# Changing a minibinder against proteasome lid subunit RPN8/RPN11

The target is proteasome lid subunit RPN8/RPN11 from Bacillaceae.

Target sequence, possibly a single domain: MGLEKNKKRKWKRNEQSSNIRDAGVTHKDKVYISKKLNQLLIAECKKELPNEACGFISGHTKVCKNVWPTKNTNPSPYTFAIDIGDQDRILSELKKNNEELVGVYHSHPFGKAVPSNDDIKYAPSQHIYYFIIALGRGEADIRCYKIFNGNVREFDIEIIG

Starting binder: MARTVRYRGKTVVILPLPPGDELEDFAVPDYRPYLQVDENGRPYVVVFPKELPLEDAEEFLRQ

Every structure and binding effect described here is predicted by computation, not measured.

## Mutant 1: p.Asp21Glu/p.Tyr31Arg

What do a longer loop acid and an arginine in strand 3 do to the starting binder?

Prediction: Predicted affinity falls sharply. Originally, binder Asp21 hydrogen-bonds to the backbone of target Lys112, and binder Tyr31 rests on target Pro50. The mutant cannot be placed reliably, so its contacts are unknown. The starting binder remains the template, meaning the best design so far.

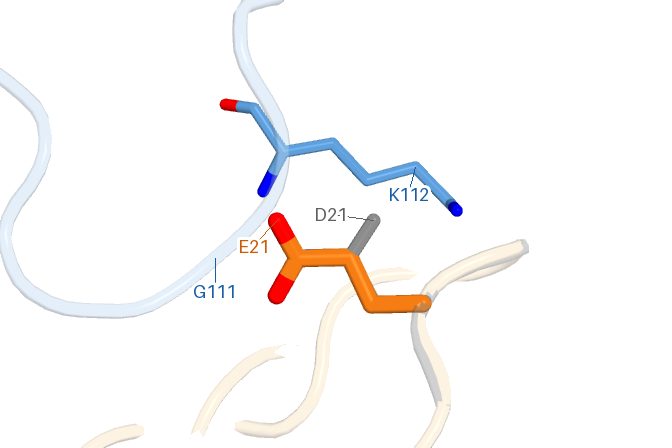
Change p.Asp21Glu overlaid on the earlier pose, with the old side chain gray, the new orange, and target Gly111 and Lys112 blue. The close-ups each come from a single predicted structure, whose polar contacts are dashed; the description keeps to bonds found in a majority of the models.

## Mutant 2: p.Asp21Trp/p.Asp30Gly

What if two loop aspartates become tryptophan and glycine?

Prediction: Predicted affinity rises, and this becomes the template. Binder Trp21 gives up the hydrogen bond but lies against target Gly111 as well as Lys112, plausibly because a flat ring suits glycine's exposed backbone. Binder position 30 has no lasting contact before or after, though it may share the credit.

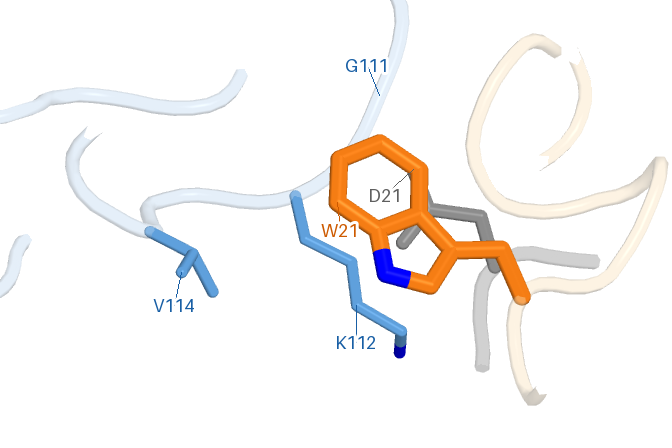
Change p.Asp21Trp with target Gly111, Lys112 and Val114.

## Mutant 3: p.Trp21Leu/p.Phe26Leu

How does the binder fare with leucines replacing two loop aromatics?

Prediction: It is a much poorer predicted binder. The template's rings cover target Phe110, Gly111 and Lys112. Leucines may offer too little surface, but no trustworthy pose emerges to show this.

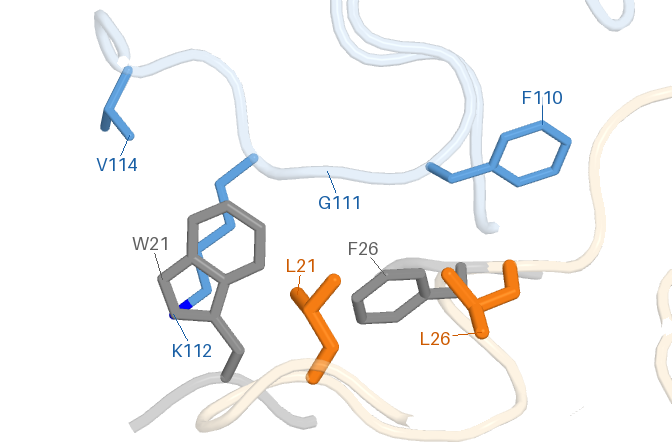
Changes p.Trp21Leu/p.Phe26Leu with target Phe110, Gly111 and Lys112.

## Mutant 4: p.Ala2Pro/p.Phe26Tyr

What comes of a proline near the N-terminus and a hydroxyl on ring 26?

Prediction: The pair is predicted to improve binding and is carried forward. Binder Pro2 still meets target Tyr78, and binder Tyr26 still covers target Phe110 and Gly111, while binder Val13 leaves that phenylalanine. These contacts do not explain the gain.

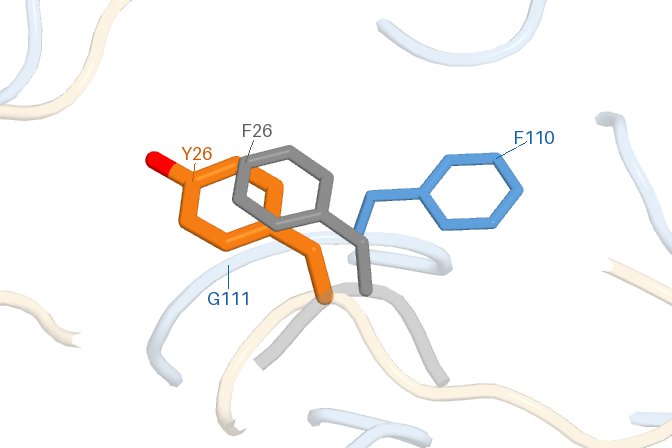
Change p.Phe26Tyr with target Phe110 and Gly111.

## Mutant 5: p.Asp25Trp/p.Ala27Ser

What happens when the same loop takes another tryptophan and a serine?

Prediction: Predicted affinity decreases steeply. Both positions keep their backbone hydrogen bonds, and binder Trp25 even reaches target Ala134 and Asp141. However, the aspartate's salt bridges to target Lys112 and Arg137 vanish, suggesting that charge matters more than bulk here.

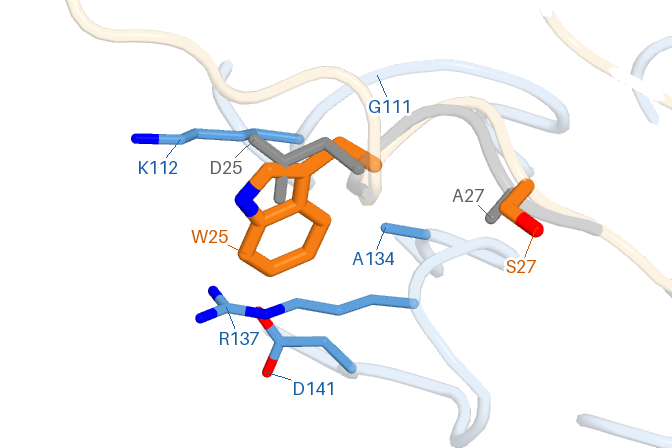
Changes p.Asp25Trp/p.Ala27Ser with target Lys112, Ala134, Arg137 and Asp141.

## Mutant 6: p.Pro18Leu/p.Val28Trp

What about larger hydrophobic residues at loop positions 18 and 28?

Prediction: The mutant is far inferior by the score. In the template, Pro18 makes no regular contact, while Val28 sits against target Leu49 and Phe110. Tryptophan may crowd that spot, although the new pose is too uncertain to tell.

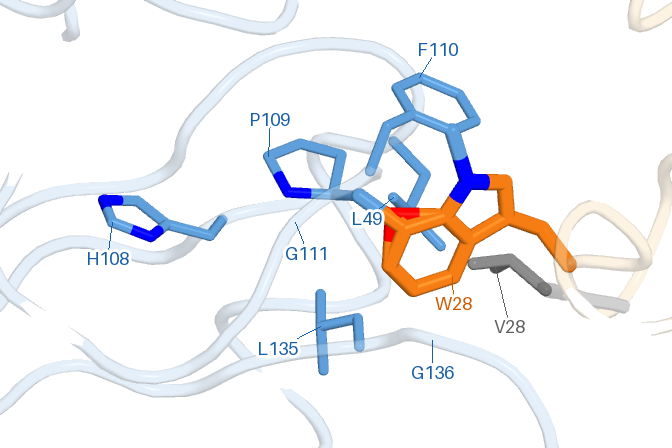
Change p.Val28Trp amid target residues including Leu49, Phe110 and Leu135.

## Mutant 7: p.Gly20Tyr/p.Tyr26Trp

How does the loop respond to a new ring at 20 and a bigger one at 26?

Prediction: These changes are predicted to impair binding severely. The template's Gly20 only grazes target Lys112, and its Tyr26 lies over target Phe110 and Gly111. With no dependable pose for the mutant, lost glycine flexibility and an oversized ring both remain guesses.

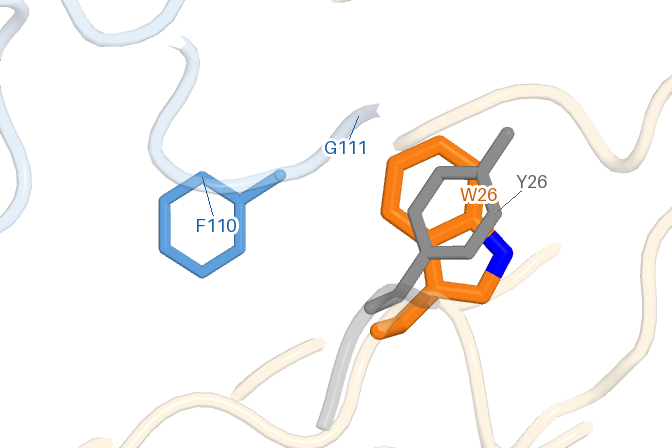
Change p.Tyr26Trp with target Phe110 and Gly111.

## Mutant 8: p.Trp21Leu/p.Ala27Asn

Which way does leucine at 21 go when paired with asparagine at 27?

Prediction: Predicted affinity falls a long way. Binder Asn27 preserves the backbone bond to target Arg137, but binder Leu21 and Tyr26 lose target Gly111. Binder Asp25 also loses its salt bridge to target Lys112, which now bonds to the backbone of binder Gly20. The tryptophan may help seat the whole loop.

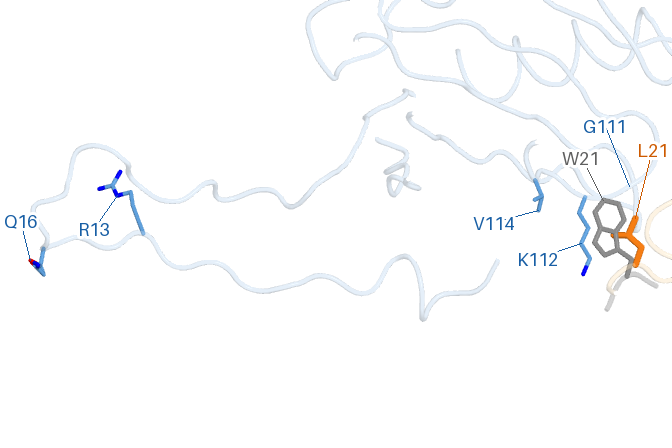
Change p.Trp21Leu with target residues including Gly111, Lys112 and Val114.

## Mutant 9: p.Arg3Phe/p.Asp25Ala

What follows from removing a charge in strand 1 and another in the loop?

Prediction: This is a poorer predicted binder. Binder position 3 only brushes target Tyr78 either way. Binder Ala25 holds the backbone bond to target Gly111 but cannot form salt bridges with target Lys112 and Arg137, the likelier cost.

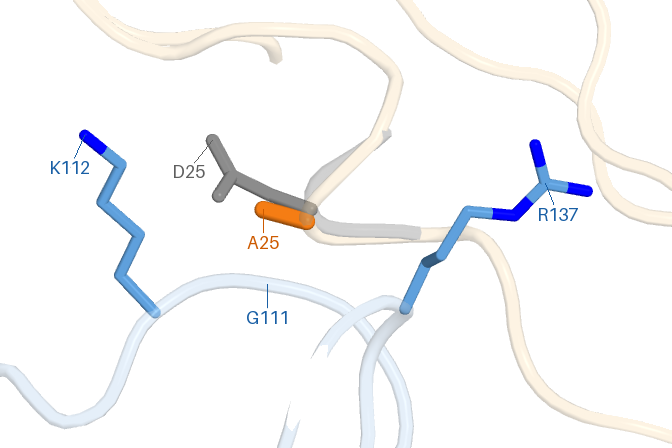
Change p.Asp25Ala with target Gly111, Lys112 and Arg137.

## Mutant 10: p.Pro29Asp/p.Val37Glu

And what if the loop and strand 3 each receive an acid?

Prediction: The mutant is superior by the score and becomes the template. Neither position engages the target consistently, before or after, so contacts give no explanation. Longer-range attraction to the target's basic residues is one possibility.

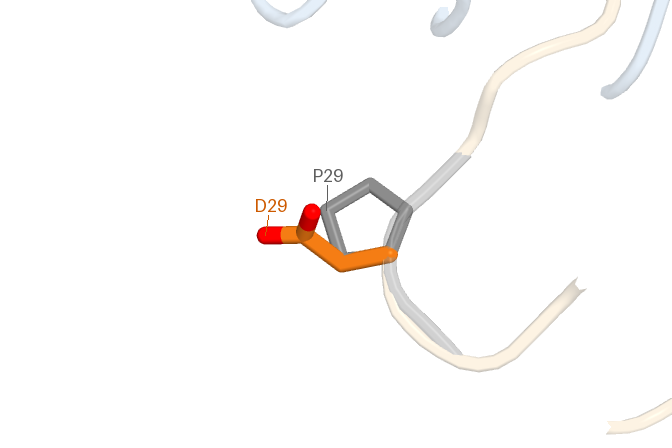
Change p.Pro29Asp, the old binder overlaid on the new pose, with no target residue near enough to draw.

## Mutant 11: p.Thr4Ile/p.Trp21Leu

What is the effect of aliphatic side chains at strand position 4 and loop position 21?

Prediction: Predicted affinity decreases greatly. Binder Ile4 touches target Ser76, Pro77 and Tyr78 but lacks threonine's hydrogen bond to that tyrosine. Binder Leu21 and Tyr26 again lose target Gly111, and binder Tyr31 leaves target Phe110. Gains elsewhere, including a salt bridge from binder Asp29 to target Lys46, do not compensate.

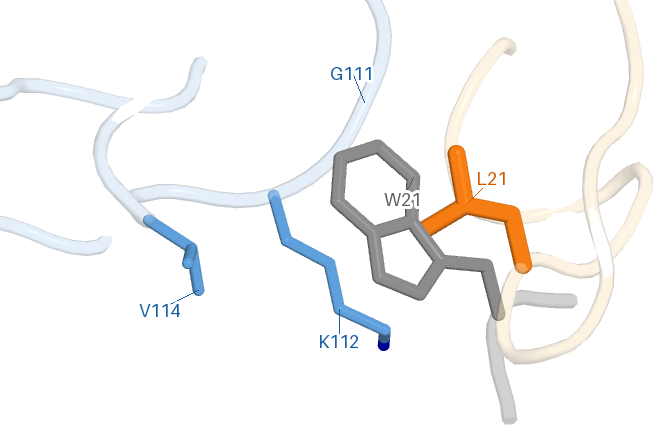
Change p.Trp21Leu with target Gly111, Lys112 and Val114.

## Mutant 12: p.Trp21Gln/p.Asp29Pro

Suppose position 21 becomes an amide and proline returns to 29: what then?

Prediction: Predicted affinity falls. Binder Gln21 hydrogen-bonds to the backbone of target Lys112 but leaves target Gly111, and binder Thr4 loses its bond to target Tyr78. Binder position 29 still has no stable contact, yet its reversal could contribute.

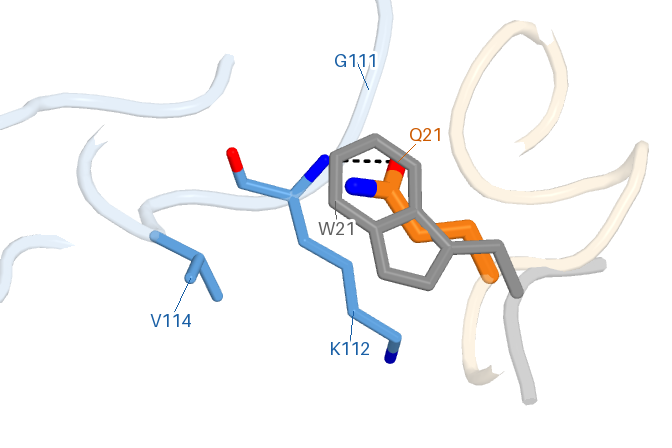
Change p.Trp21Gln with target Gly111, Lys112 and Val114.

## Mutant 13: p.Arg3Ile/p.Asp25Gln

How do isoleucine in strand 1 and glutamine at 25 compare with the template?

Prediction: They make a far poorer predicted binder. Binder position 3 stays marginal, while binder Thr4 slips off target Pro77. Binder Gln25 keeps its backbone bond without the salt bridges to target Lys112 and Arg137, so polarity seems no substitute for charge.

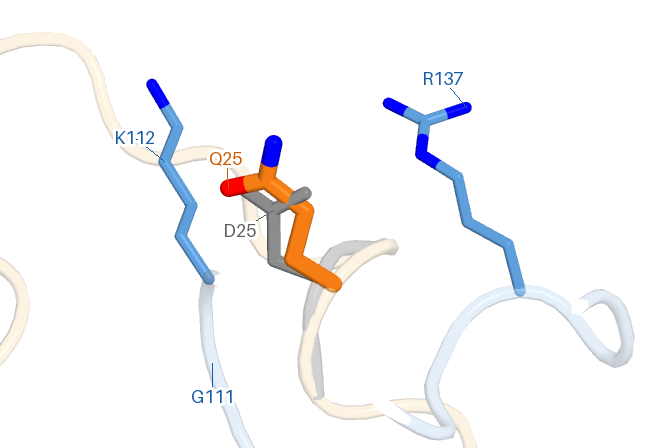
Change p.Asp25Gln with target Gly111, Lys112 and Arg137.

## Mutant 14: p.Thr4Val/p.Trp21Glu

Where do valine at 4 and an acid at 21 lead?

Prediction: The result is inferior by the score. The binder shifts, and its Val4 keeps target Pro77 but loses the bond to target Tyr78, which binder Pro2 picks up. Binder Glu21 touches target Gly111 and Lys112 and bonds to the latter's backbone, so reaching those residues is apparently not sufficient.

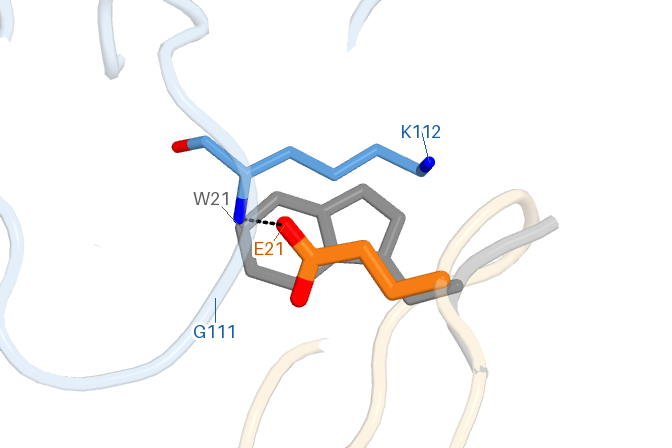
Change p.Trp21Glu, the old binder overlaid on the new pose, with target Gly111 and Lys112.

## Mutant 15: p.Leu15Gly/p.Glu22Leu

What if strand 2 takes a glycine and loop position 22 a leucine?

Prediction: Predicted affinity falls heavily. Binder Gly15 has no side chain to replace leucine against target Phe110, and binder Leu22 merely skims target Arg137, where glutamate formed a salt bridge. Either loss could outweigh the new contacts of binder Val13 and Ile14.

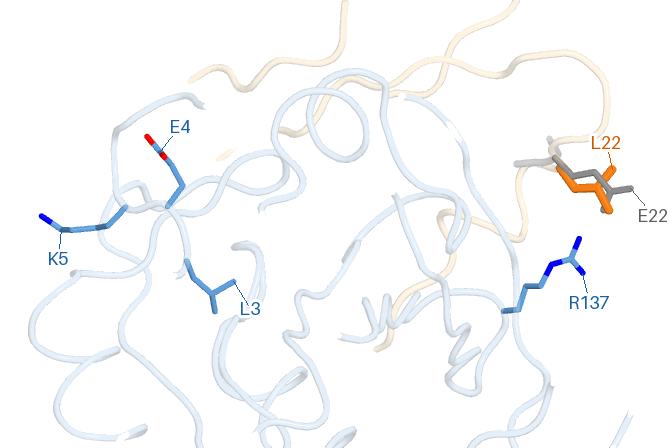
Change p.Glu22Leu with target Leu3, Glu4, Lys5 and Arg137.

## Mutant 16: p.Trp21Leu/p.Glu22Arg

What does leucine at 21 do alongside a charge reversal at 22?

Prediction: The combination is predicted to impair binding greatly. Binder Arg22 puts a positive charge beside target Arg137, probably turning attraction into repulsion. As in mutant 8, binder Leu21 and Tyr26 lose target Gly111, and binder Asp25 its salt bridge to target Lys112.

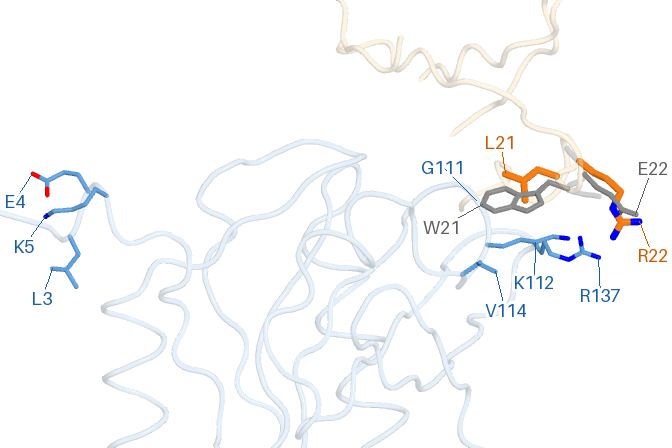
Changes p.Trp21Leu/p.Glu22Arg with target residues including Gly111, Lys112 and Arg137.

## Mutant 17: p.Glu22Gly/p.Ala27Phe

How about shrinking loop residue 22 while enlarging 27?

Prediction: Predicted affinity decreases. Binder Phe27 retains the backbone bond to target Arg137 and also bonds to target Gly138. Binder Gly22 forfeits the salt bridge to that arginine, which may matter more.

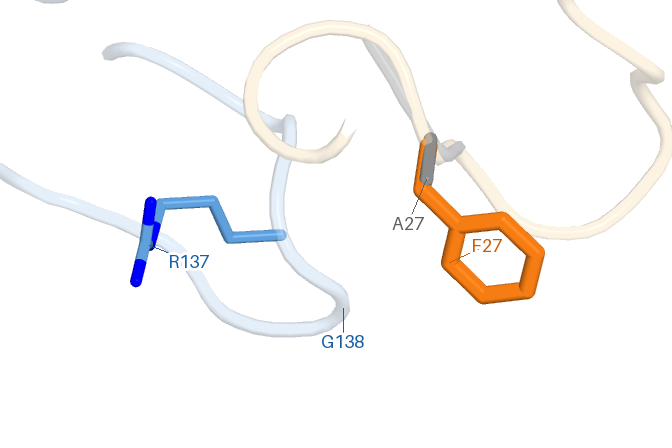
Change p.Ala27Phe with target Arg137 and Gly138.

## Mutant 18: p.Tyr26Leu/p.Val28Thr

What results from leucine at loop position 26 and threonine at 28?

Prediction: By the score, this mutant is greatly inferior. Binder Thr28 adds hydrogen bonds to the backbone of target Pro109, Leu135 and Gly136. However, binder Leu26 misses target Gly111, binder Glu24 releases target Arg137, and binder Thr4 loses its bond to target Tyr78. The new bonds seem not to repay this rearrangement.

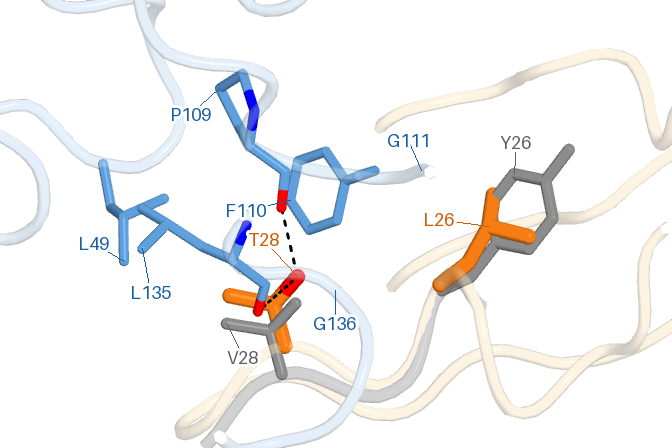
Changes p.Tyr26Leu/p.Val28Thr, the old binder overlaid on the new pose, with target Pro109, Phe110, Gly111, Leu135 and Gly136.

## What this target wants

The best design is mutant 10, a far better predicted binder than the start, with a confidently modelled interface. It carries p.Ala2Pro/p.Asp21Trp/p.Phe26Tyr/p.Pro29Asp/p.Asp30Gly/p.Val37Glu.

Final sequence: MPRTVRYRGKTVVILPLPPGWELEDYAVDGYRPYLQEDENGRPYVVVFPKELPLEDAEEFLRQ

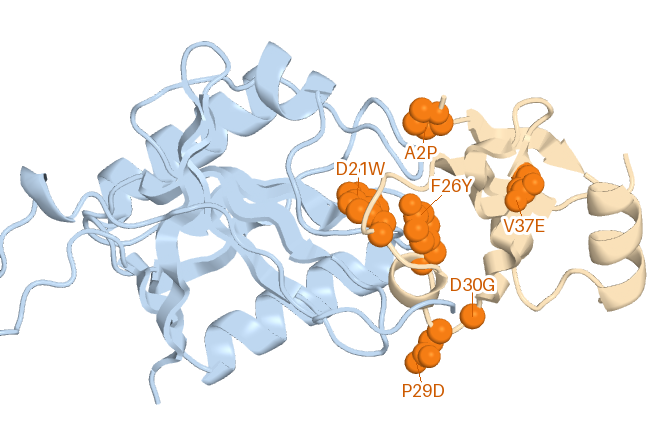
The final complex, target pale blue and binder pale orange, with side chains that differ from the start as orange spheres.

Because the changes come in pairs, each preference is an inference. The predictions favor a binder loop combining rings with acids: Trp21 and Tyr26 over target Phe110, Gly111 and Lys112, Asp25 pairing with target Lys112 and Arg137, and Glu22 beside that arginine. Backbone bonds from binder positions 24, 25 and 27 fasten this loop to the target.

Around it, they favor keeping binder Pro2, Thr4 and Val13 against target Pro77 and Tyr78, and the hydrophobic binder residues Leu15, Val28, Tyr31 and Val47 around target Phe110. They disfavor leucine or polar replacements at binder position 21, leucine or tryptophan at 26, tryptophan or threonine at 28, glycine at 15, and loss of the negative charge at 22 or 25.